# Reading an antibody interface with a DUF4177 protein

The starting design is an antibody Fv set against a helical face of a DUF4177 domain-containing protein from Halobacteriales.

Target: MESMADQQFEYRVEPVFLSPTELRNEQYKIQDLLNELAEEGWVYEDTAVVDPSSLLIFFRQPIES

Starting design: VH: QVQLVQSGAEVKKPGASVKVSCKVSGYTITEHPTHWVRQAPGKGLEWMGGFNPDTGTPIYAQKFQGRVTMTEDTSTDTAYMELSSLRSEDTAVYYCATLTNIDGGYLTLAPWGQGTLVTVSS VL: QSVVTQPPSVSAAPGQKVTISCSGSSSKIGSSPVSWYQQLPGTAPKLLIYDNNKRPSGIPDRFSGSKSGTSATLGITGLQTGDEADYYCGTFKAYRQTTVFGGGTKLTVL

Computed backbone of the complex, before any changes:
């Protein structure tokens, strides 16, 4: 019971810089990041918009107790 | 008409360096990133590096990090790839290619230069 | 890094149809649109298909491309002896700004 509620996580934050020239390139930039980190065991958590051309994307993964 | 014309074949000894040029015409070199791909005899295509369209700085494949330098001369619209500490395994045809979007499509490599054979032998 | 897999060779007679596959993990083929390149003997690669299934100007419609999940396919109908070449799939990975190629497929027209 406590172990489920007390699961520990490691967090990783990736900056993503966007260029306005071709939206499809930026779409796949984010998609590539998500899929690459998923293969490494990272789970998407949230996105923060810093300004119109800058994102911070948050990831976590479980830490062994 | 967009065209990439590369420098001629080179013969080098192990330990030397080679600098291959790629002159672009039909556009200004800063408009589209130049990327470099090599092909050893009888082998497949191997991406070496290229210019990041977002930053204008080069990115190198991990295998070549520390041995390769890619530059551009905007006054002559010419890209350069320099590979140092050459080994016999570096014998290959070296291609430049343009990274671009065609008709709103996704990024691809077209056109390609004609290739530059670099032979490394003792 | 991780390998994008193509069959090493395929063959068929003139007039026949062949398909060439290209597969990899989600972070390789499954996440990004695929291009196909034709390399005739002794020549530079030439773009054959981009954006999974689009042909640049000058490429005949007997060349086609498709992508499903983690797999992409080049189709060639009405094979000609001049189609004898090496064929490579490739994709640009926009996050890392790198290109990943498949290992290549030698097409022999018998």
């Amino acid at each position: 019971m406590e172990s489920m509620a007390d699961q520990q996580f490691e967090y990783r934050v990736e900056p993503v810089f966007l260029s306005p020239t071709e939206l499809r390139n930026e779409q796949y930039k984010i998609q590539d990041l998500l899929n690459e980190l998923a293969e490494e065991g990272w789970v998407y958590e949230d996105t923060a918009v810093v300004d119109p051309s800058s994102l911070l994307i948050f990831f976590r993964q479980p830490i062994e107790s | 008409q967009v065209q990439l014309v590369q420098s001629g074949a080179e013969v080098k000894k192990p330990g030397a360096s080679v600098k291959v040029s790629c002159k672009v015409s039909g556009y200004t070199i800063t408009e589209h990133p130049t990327h470099w791909v090599r092909q050893a005899p009888g082998k497949g295509l191997e991406w070496m590096g290229g210019f990041n369209p977002d930053t204008g700085t080069p990115i190198y494949a991990q295998k070549f990090q520390g041995r390769v330098t890619m530059t551009e001369d905007t006054s002559t619209d010419t890209a350069y790839m320099e590979l140092s500490s050459l080994r016999s395994e570096d014998t290959a045809v070296y291609y430049c290619a343009t990274l671009t979007n065609i008709d709103g499509g996704y990024l691809t490599l077209a056109p390609w230069g004609q290739g530059t054979l670099v032979t490394v032998s003792s | 890094q991780s390998v994008v897999t193509q069959p090493p060779s395929v063959s068929a007679a003139p007039g026949q149809k062949v398909t060439i596959s290209c597969s990899g993990s989600s972070s390789k083929i499954g996440s990004s649109p695929v291009s196909w390149y034709q390399q005739l003997p002794g020549t530079a690669p030439k773009l054959l298909i981009y954006d999974n299934n689009k042909r640049p100007s000058g490429i005949p419609d007997r060349f086609s491309g498709s992508k499903s999940g983690t797999s992409a396919t080049l189709g060639i109908t009405g094979l000609q002896t001049g189609d004898e070449a090496d064929y490579y799939c490739g994709t640009f990975k926009a996050y890392r700004q790198t290109t990943v190629f498949g290992g290549g497929t030698k097409l022999t027209v018998l």

Numbering runs sequentially along each chain, not by an antibody scheme. Light-chain loops lie along the target's helix from R24 to E39 and reach its strand at E14, while heavy-chain loops meet target E22, N25, Y28 and K29. All structures and outcomes here are computed, with no experimental confirmation. Each round is compared with the incumbent, the best design so far.

## 1. Light-chain S32Q

Problem: Light-chain S32, in CDR-L1, hydrogen-bonds to target D32. Does S32Q enhance predicted affinity over the incumbent?

Solution: No, predicted affinity is diminished, and the starting design stays. The glutamine rests against target Y28, apparently too long to keep serine's bond. Heavy-chain N101 also loses its hydrogen bond to target N25.

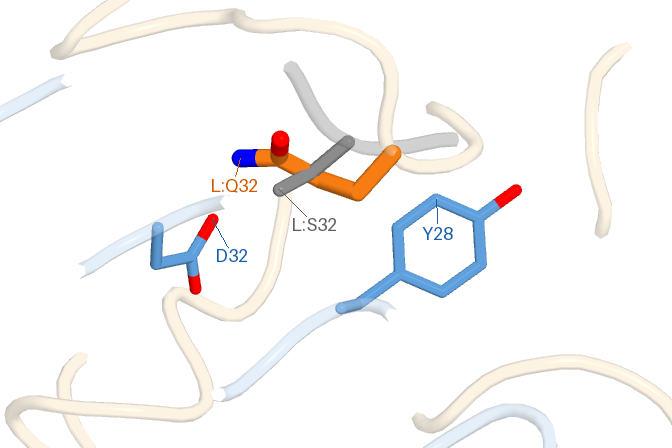
Light-chain S32Q near target Y28 and D32, with the old side chain gray, the new one orange and target residues blue. These views use one predicted model apiece and draw its polar contacts as dashes; the text follows the consensus of the predictions, so the two can differ.

## 2. Heavy-chain N101R+L107N, light-chain K93R

Problem: In CDR-H3, N101 touches target E22 and hydrogen-bonds to N25, which heavy-chain L107 also contacts. K93, in CDR-L3, pairs with target D32. Would these replacements loosen the modelled grip?

Solution: Yes, it is predicted to loosen, so none is kept. Heavy-chain R101 forms a salt bridge with target E22, and light-chain R93 with D32 and E36, but heavy-chain N107 loses contact. Losing leucine's packing may outweigh the added charge pairs, though no replacement is isolated.

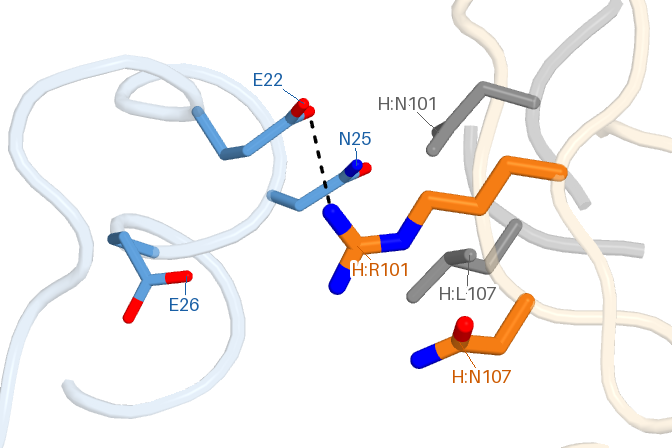
Heavy-chain N101R+L107N with target E22, N25 and E26.

## 3. Light-chain R96F

Problem: Light-chain R96, in CDR-L3, forms a salt bridge with target E36 but sits near the positive R12. How does R96F rate for predicted binding?

Solution: Beneficial, most likely, and it becomes the incumbent. The ring nestles against target D32, L33 and E36, while light-chain S27 and K28 gain polar contacts with E36. Covering a greasy patch and removing charge repulsion probably both help.

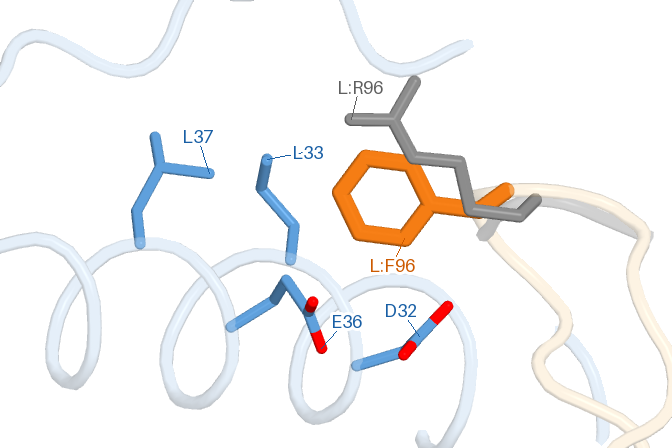
Light-chain R96F with target D32, L33, E36 and L37.

## 4. Heavy-chain G105E

Problem: Heavy-chain G105, in CDR-H3, only grazes target R24. Could G105E boost predicted binding?

Solution: Yes, it likely does, and it is carried forward. The glutamate merely brushes target R24 and N25, so its own contacts explain little. Light-chain D51 and A94 gain contacts with target Y28, suggesting an indirect effect on the fit.

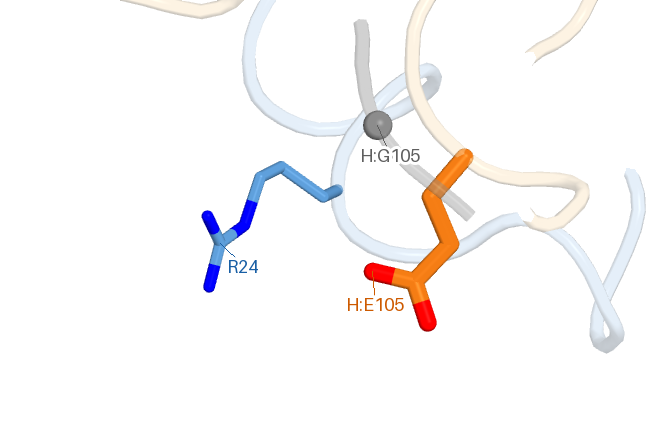
Heavy-chain G105E near target R24, with the old binder laid onto the new pose.

## 5. Light-chain F96Y

Problem: Light-chain F96 lies against target D32, L33 and E36. Is F96Y predicted to be a poorer binder?

Solution: Yes, poorer in the model, so phenylalanine stays. Tyrosine keeps target D32 and E36 but loses L33. Its hydroxyl may stop the ring from settling onto the hydrophobic patch.

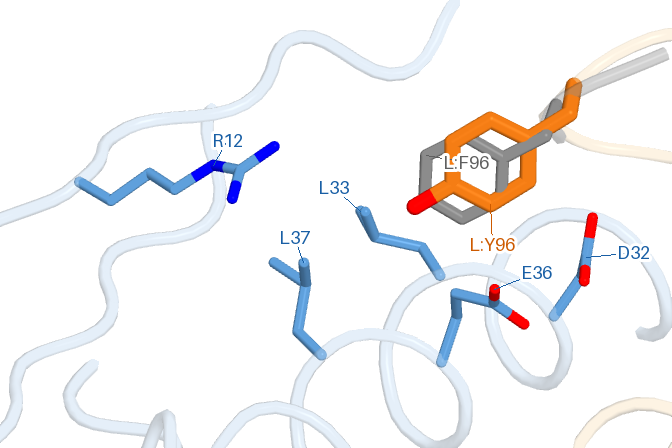
Light-chain F96Y with target R12, D32, L33, E36 and L37.

## 6. Heavy-chain D54E+N101G, light-chain S26K

Problem: D54, in CDR-H2, pairs with target K29, and heavy-chain N101 now hydrogen-bonds to target E22. S26, in CDR-L1, skims target N35 and E39. Would this variant outcompete the incumbent in the model?

Solution: Yes, plausibly, and all three replacements go forward. Heavy-chain E54 keeps the salt bridge, while G101 gives up contact. Light-chain K26 leans on target N35 and makes a backbone hydrogen bond with E39. Lysine may suit this acidic end of the helix, but the credit cannot be divided.

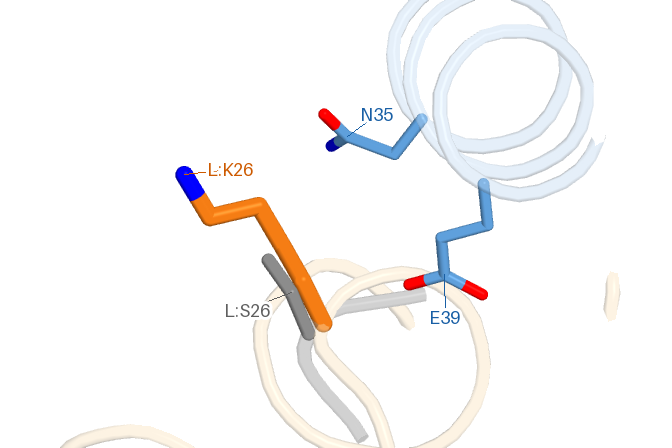
Light-chain S26K with target N35 and E39.

## 7. Heavy-chain G101N+E105A+Y106F

Problem: In CDR-H3, G101 makes no lasting contact, E105 rests on target N25, and Y106 grazes it. Do these replacements enhance predicted affinity?

Solution: No, it is predicted to be comparable, and the incumbent stands. Heavy-chain N101 brushes target E22, A105 meets R24, N25 and Y28, and F106 makes a backbone hydrogen bond with N25. Light-chain S31 loses packing against target Q31, so gains and losses may cancel.

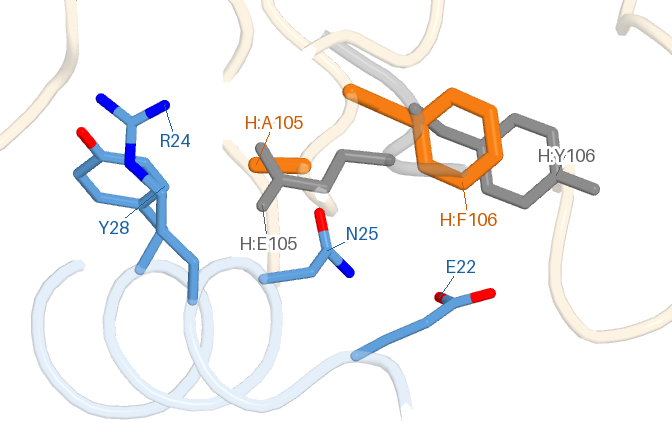
Heavy-chain E105A+Y106F with target E22, R24, N25 and Y28.

## 8. Heavy-chain N52D, light-chain K26S+F96R

Problem: N52, in CDR-H2, has no lasting target contact. Light-chain K26 meets target N35 and E39, and F96 covers D32, L33, E36 and L37. Would this variant lose grip in the model?

Solution: Yes, the predicted grip loosens greatly, and it is set aside. Heavy-chain D52 makes no contact, and light-chain S26 loses the bond to target E39. Light-chain R96 regains its bridge to target E36 but abandons the leucines and again nears R12. Round 3 makes arginine the main suspect, though the others may contribute.

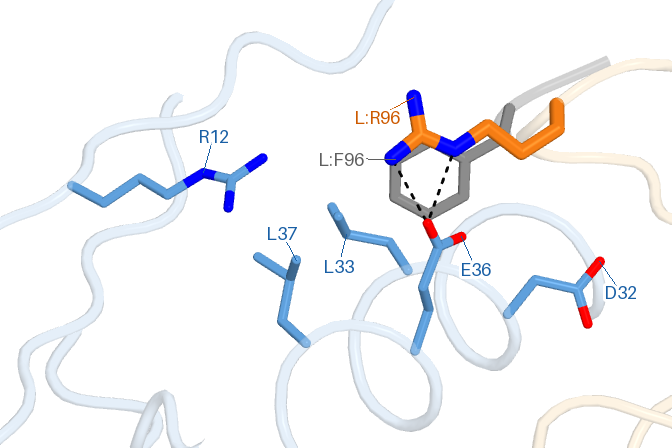
Light-chain F96R with target R12, D32, L33, E36 and L37.

## 9. Heavy-chain Y106F, light-chain K28T

Problem: Heavy-chain Y106 skims target N25, and K28, in CDR-L1, forms a salt bridge with target E36. How does this pair rate for predicted binding?

Solution: Neutral, most likely, so nothing changes. Neither new residue holds onto the target. The lysine's bridge may be dispensable, unless the other replacement masks its loss.

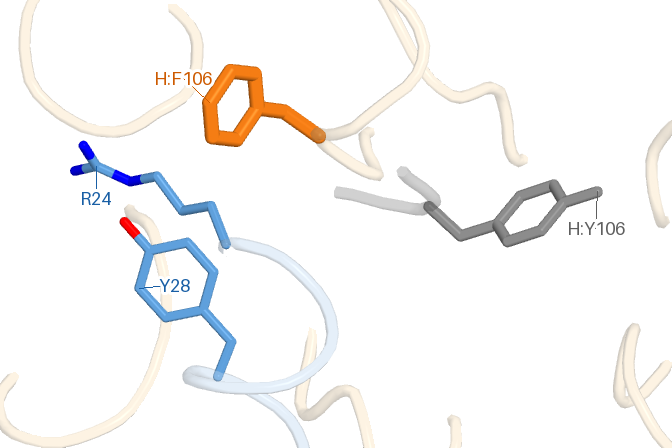
Heavy-chain Y106F near target R24 and Y28, with the old binder laid onto the new pose.

## 10. Light-chain S31G+P33M

Problem: In CDR-L1, S31 contacts target Q31 and hydrogen-bonds to N35, while P33 sits against target Y28. Could these replacements boost predicted binding?

Solution: No, they likely reduce it and are dropped. Glycine keeps the backbone bond to target Q31 but loses N35, and methionine still meets Y28. The missing hydroxyl or a floppier loop could be responsible.

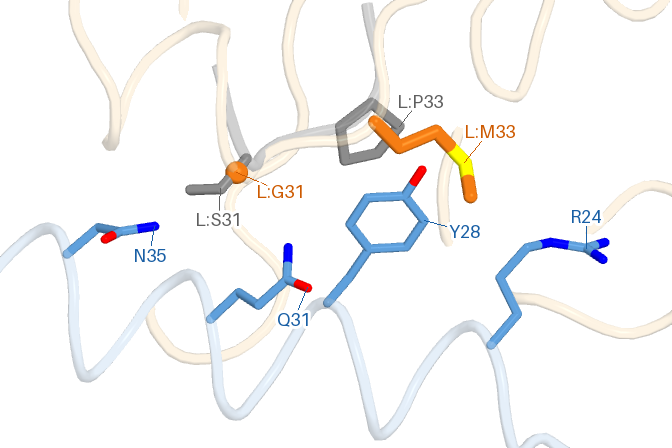
Light-chain S31G+P33M with target R24, Y28, Q31 and N35.

## 11. Heavy-chain E105A

Problem: Heavy-chain E105 leans against target N25. Is E105A alone predicted to be a poorer binder?

Solution: No, an equivalent one in the model, and the incumbent remains. Alanine only grazes target N25. The gain in round 4 therefore probably owes more to replacing flexible glycine than to adding charge.

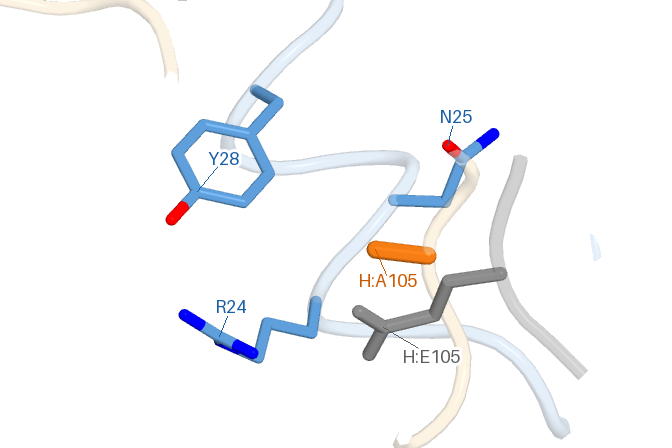
Heavy-chain E105A with target R24, N25 and Y28.

## 12. Light-chain S27Y+K93H+Y95N

Problem: Light-chain S27 hydrogen-bonds to target E36 and E39, and K93 pairs with target D32 and E36. Y95, in CDR-L3, spans the target's strand (E14, P15, V16) and helix (K29, D32, L33). Would this variant outcompete the incumbent in the model?

Solution: No, it would plausibly lose by a wide margin, and it is discarded. The model cannot place it reliably, so its contacts are unknown. Crowding at light-chain 27, lost charge at 93 and the missing ring at 95 are all possible causes.

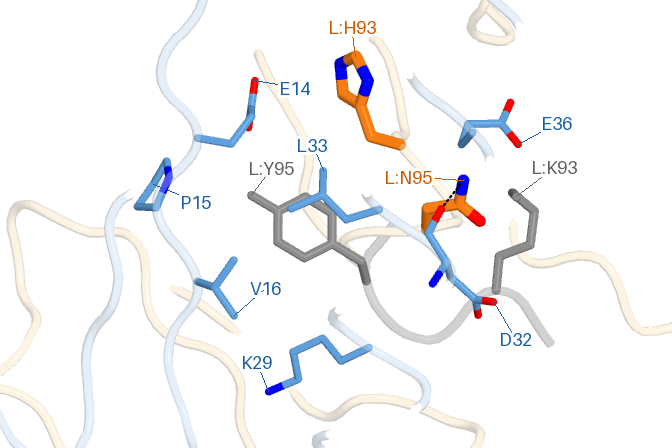
Light-chain K93H+Y95N with target E14, P15, V16, K29, D32, L33 and E36.

## 13. Heavy-chain E105A+Y106F

Problem: Heavy-chain E105 rests on target N25, which its neighbour Y106 just reaches. Does this pair enhance predicted affinity?

Solution: Yes, predicted affinity is enhanced, making this the incumbent. Heavy-chain A105 loses contact, F106 settles against target R24, N25 and Y28, and light-chain N52 gains a hydrogen bond to Y28. Alanine may make room for the ring, which found no hold beside glutamate in round 9. Round 7 differs only by heavy-chain N101 and shows no gain, so glycine there seems to matter too.

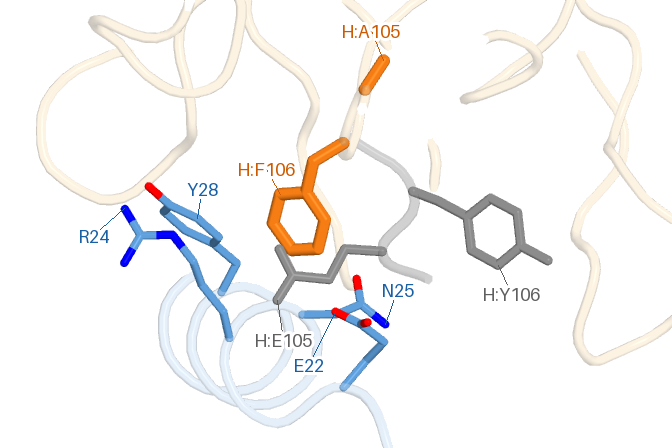
Heavy-chain E105A+Y106F with target E22, R24, N25 and Y28, the old binder laid onto the new pose.

## 14. Light-chain Y95I

Problem: Light-chain Y95 hydrogen-bonds to target E14 and the P15 backbone while lying against V16, K29, D32 and L33. Would Y95I loosen the modelled grip?

Solution: Yes, it is predicted to loosen sharply, so tyrosine stays. As in round 12, no trustworthy arrangement emerges. Isoleucine, like asparagine, probably lacks the reach and broad ring needed to link helix and strand.

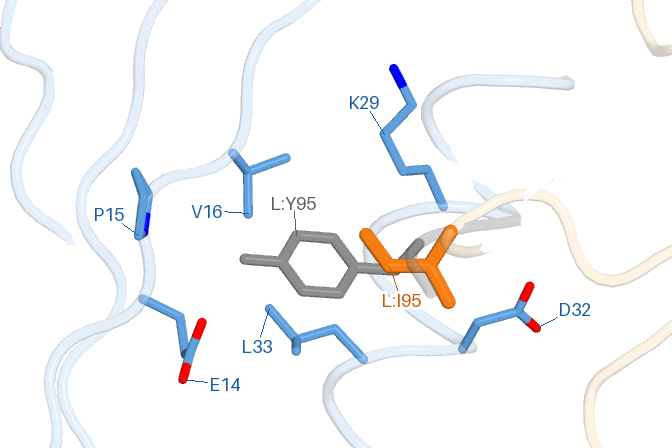
Light-chain Y95I with target E14, P15, V16, K29, D32 and L33.

## 15. Light-chain D51S

Problem: Light-chain D51, in CDR-L2, forms a salt bridge with target R24 and hydrogen-bonds to Y28. How does D51S rate for predicted binding?

Solution: Very harmful, most likely, and aspartate is retained. Serine makes no lasting contact, light-chain N52 loses target Y28, and heavy-chain F106 loses target N25. The carboxylate appears to anchor this end of the interface.

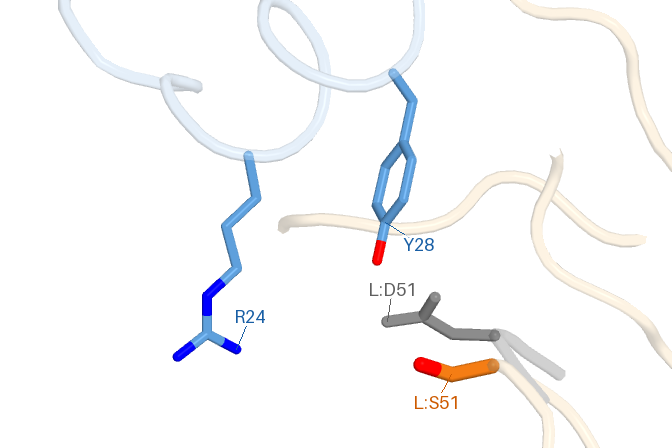
Light-chain D51S with target R24 and Y28.

## What the target wants

The best design comes from round 13 and is predicted to bind far better than the start, with a confidently modelled interface. It carries heavy-chain D54E+N101G+G105A+Y106F and light-chain S26K+R96F.

Final design: VH: QVQLVQSGAEVKKPGASVKVSCKVSGYTITEHPTHWVRQAPGKGLEWMGGFNPETGTPIYAQKFQGRVTMTEDTSTDTAYMELSSLRSEDTAVYYCATLTGIDGAFLTLAPWGQGTLVTVSS VL: QSVVTQPPSVSAAPGQKVTISCSGSKSKIGSSPVSWYQQLPGTAPKLLIYDNNKRPSGIPDRFSGSKSGTSATLGITGLQTGDEADYYCGTFKAYFQTTVFGGGTKLTVL

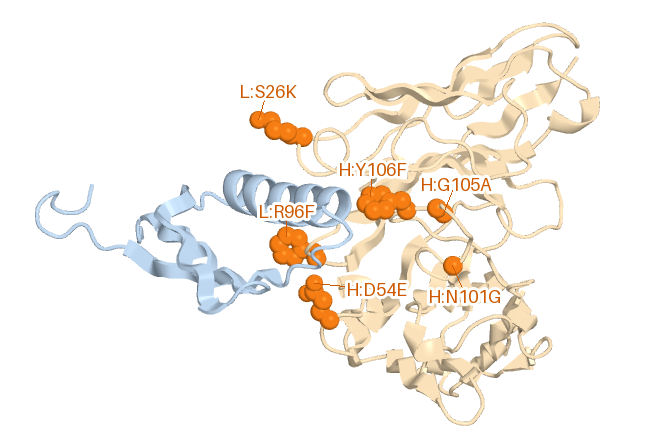
The final complex, with the target pale blue, the binder pale orange and side chains that differ from the start as orange spheres.

The predictions most clearly favor three light-chain residues: tyrosine at 95 linking the target's strand and helix, phenylalanine at 96 covering target L33 and L37, and aspartate at 51 engaging target R24 and Y28. Around target R24, N25 and Y28, they favor heavy-chain F106 accompanied by small residues at 101 and 105.

With less direct evidence, they support keeping heavy-chain L107, an acid at heavy-chain 54 facing target K29, and light-chain S27, S31 and K93 as polar partners for the target's helix. They disfavor arginine or tyrosine at light-chain 96, glutamine at light-chain 32, and removing the light-chain Y95 ring or D51 charge. An added salt bridge is no guarantee of better predicted binding, especially where packing is lost.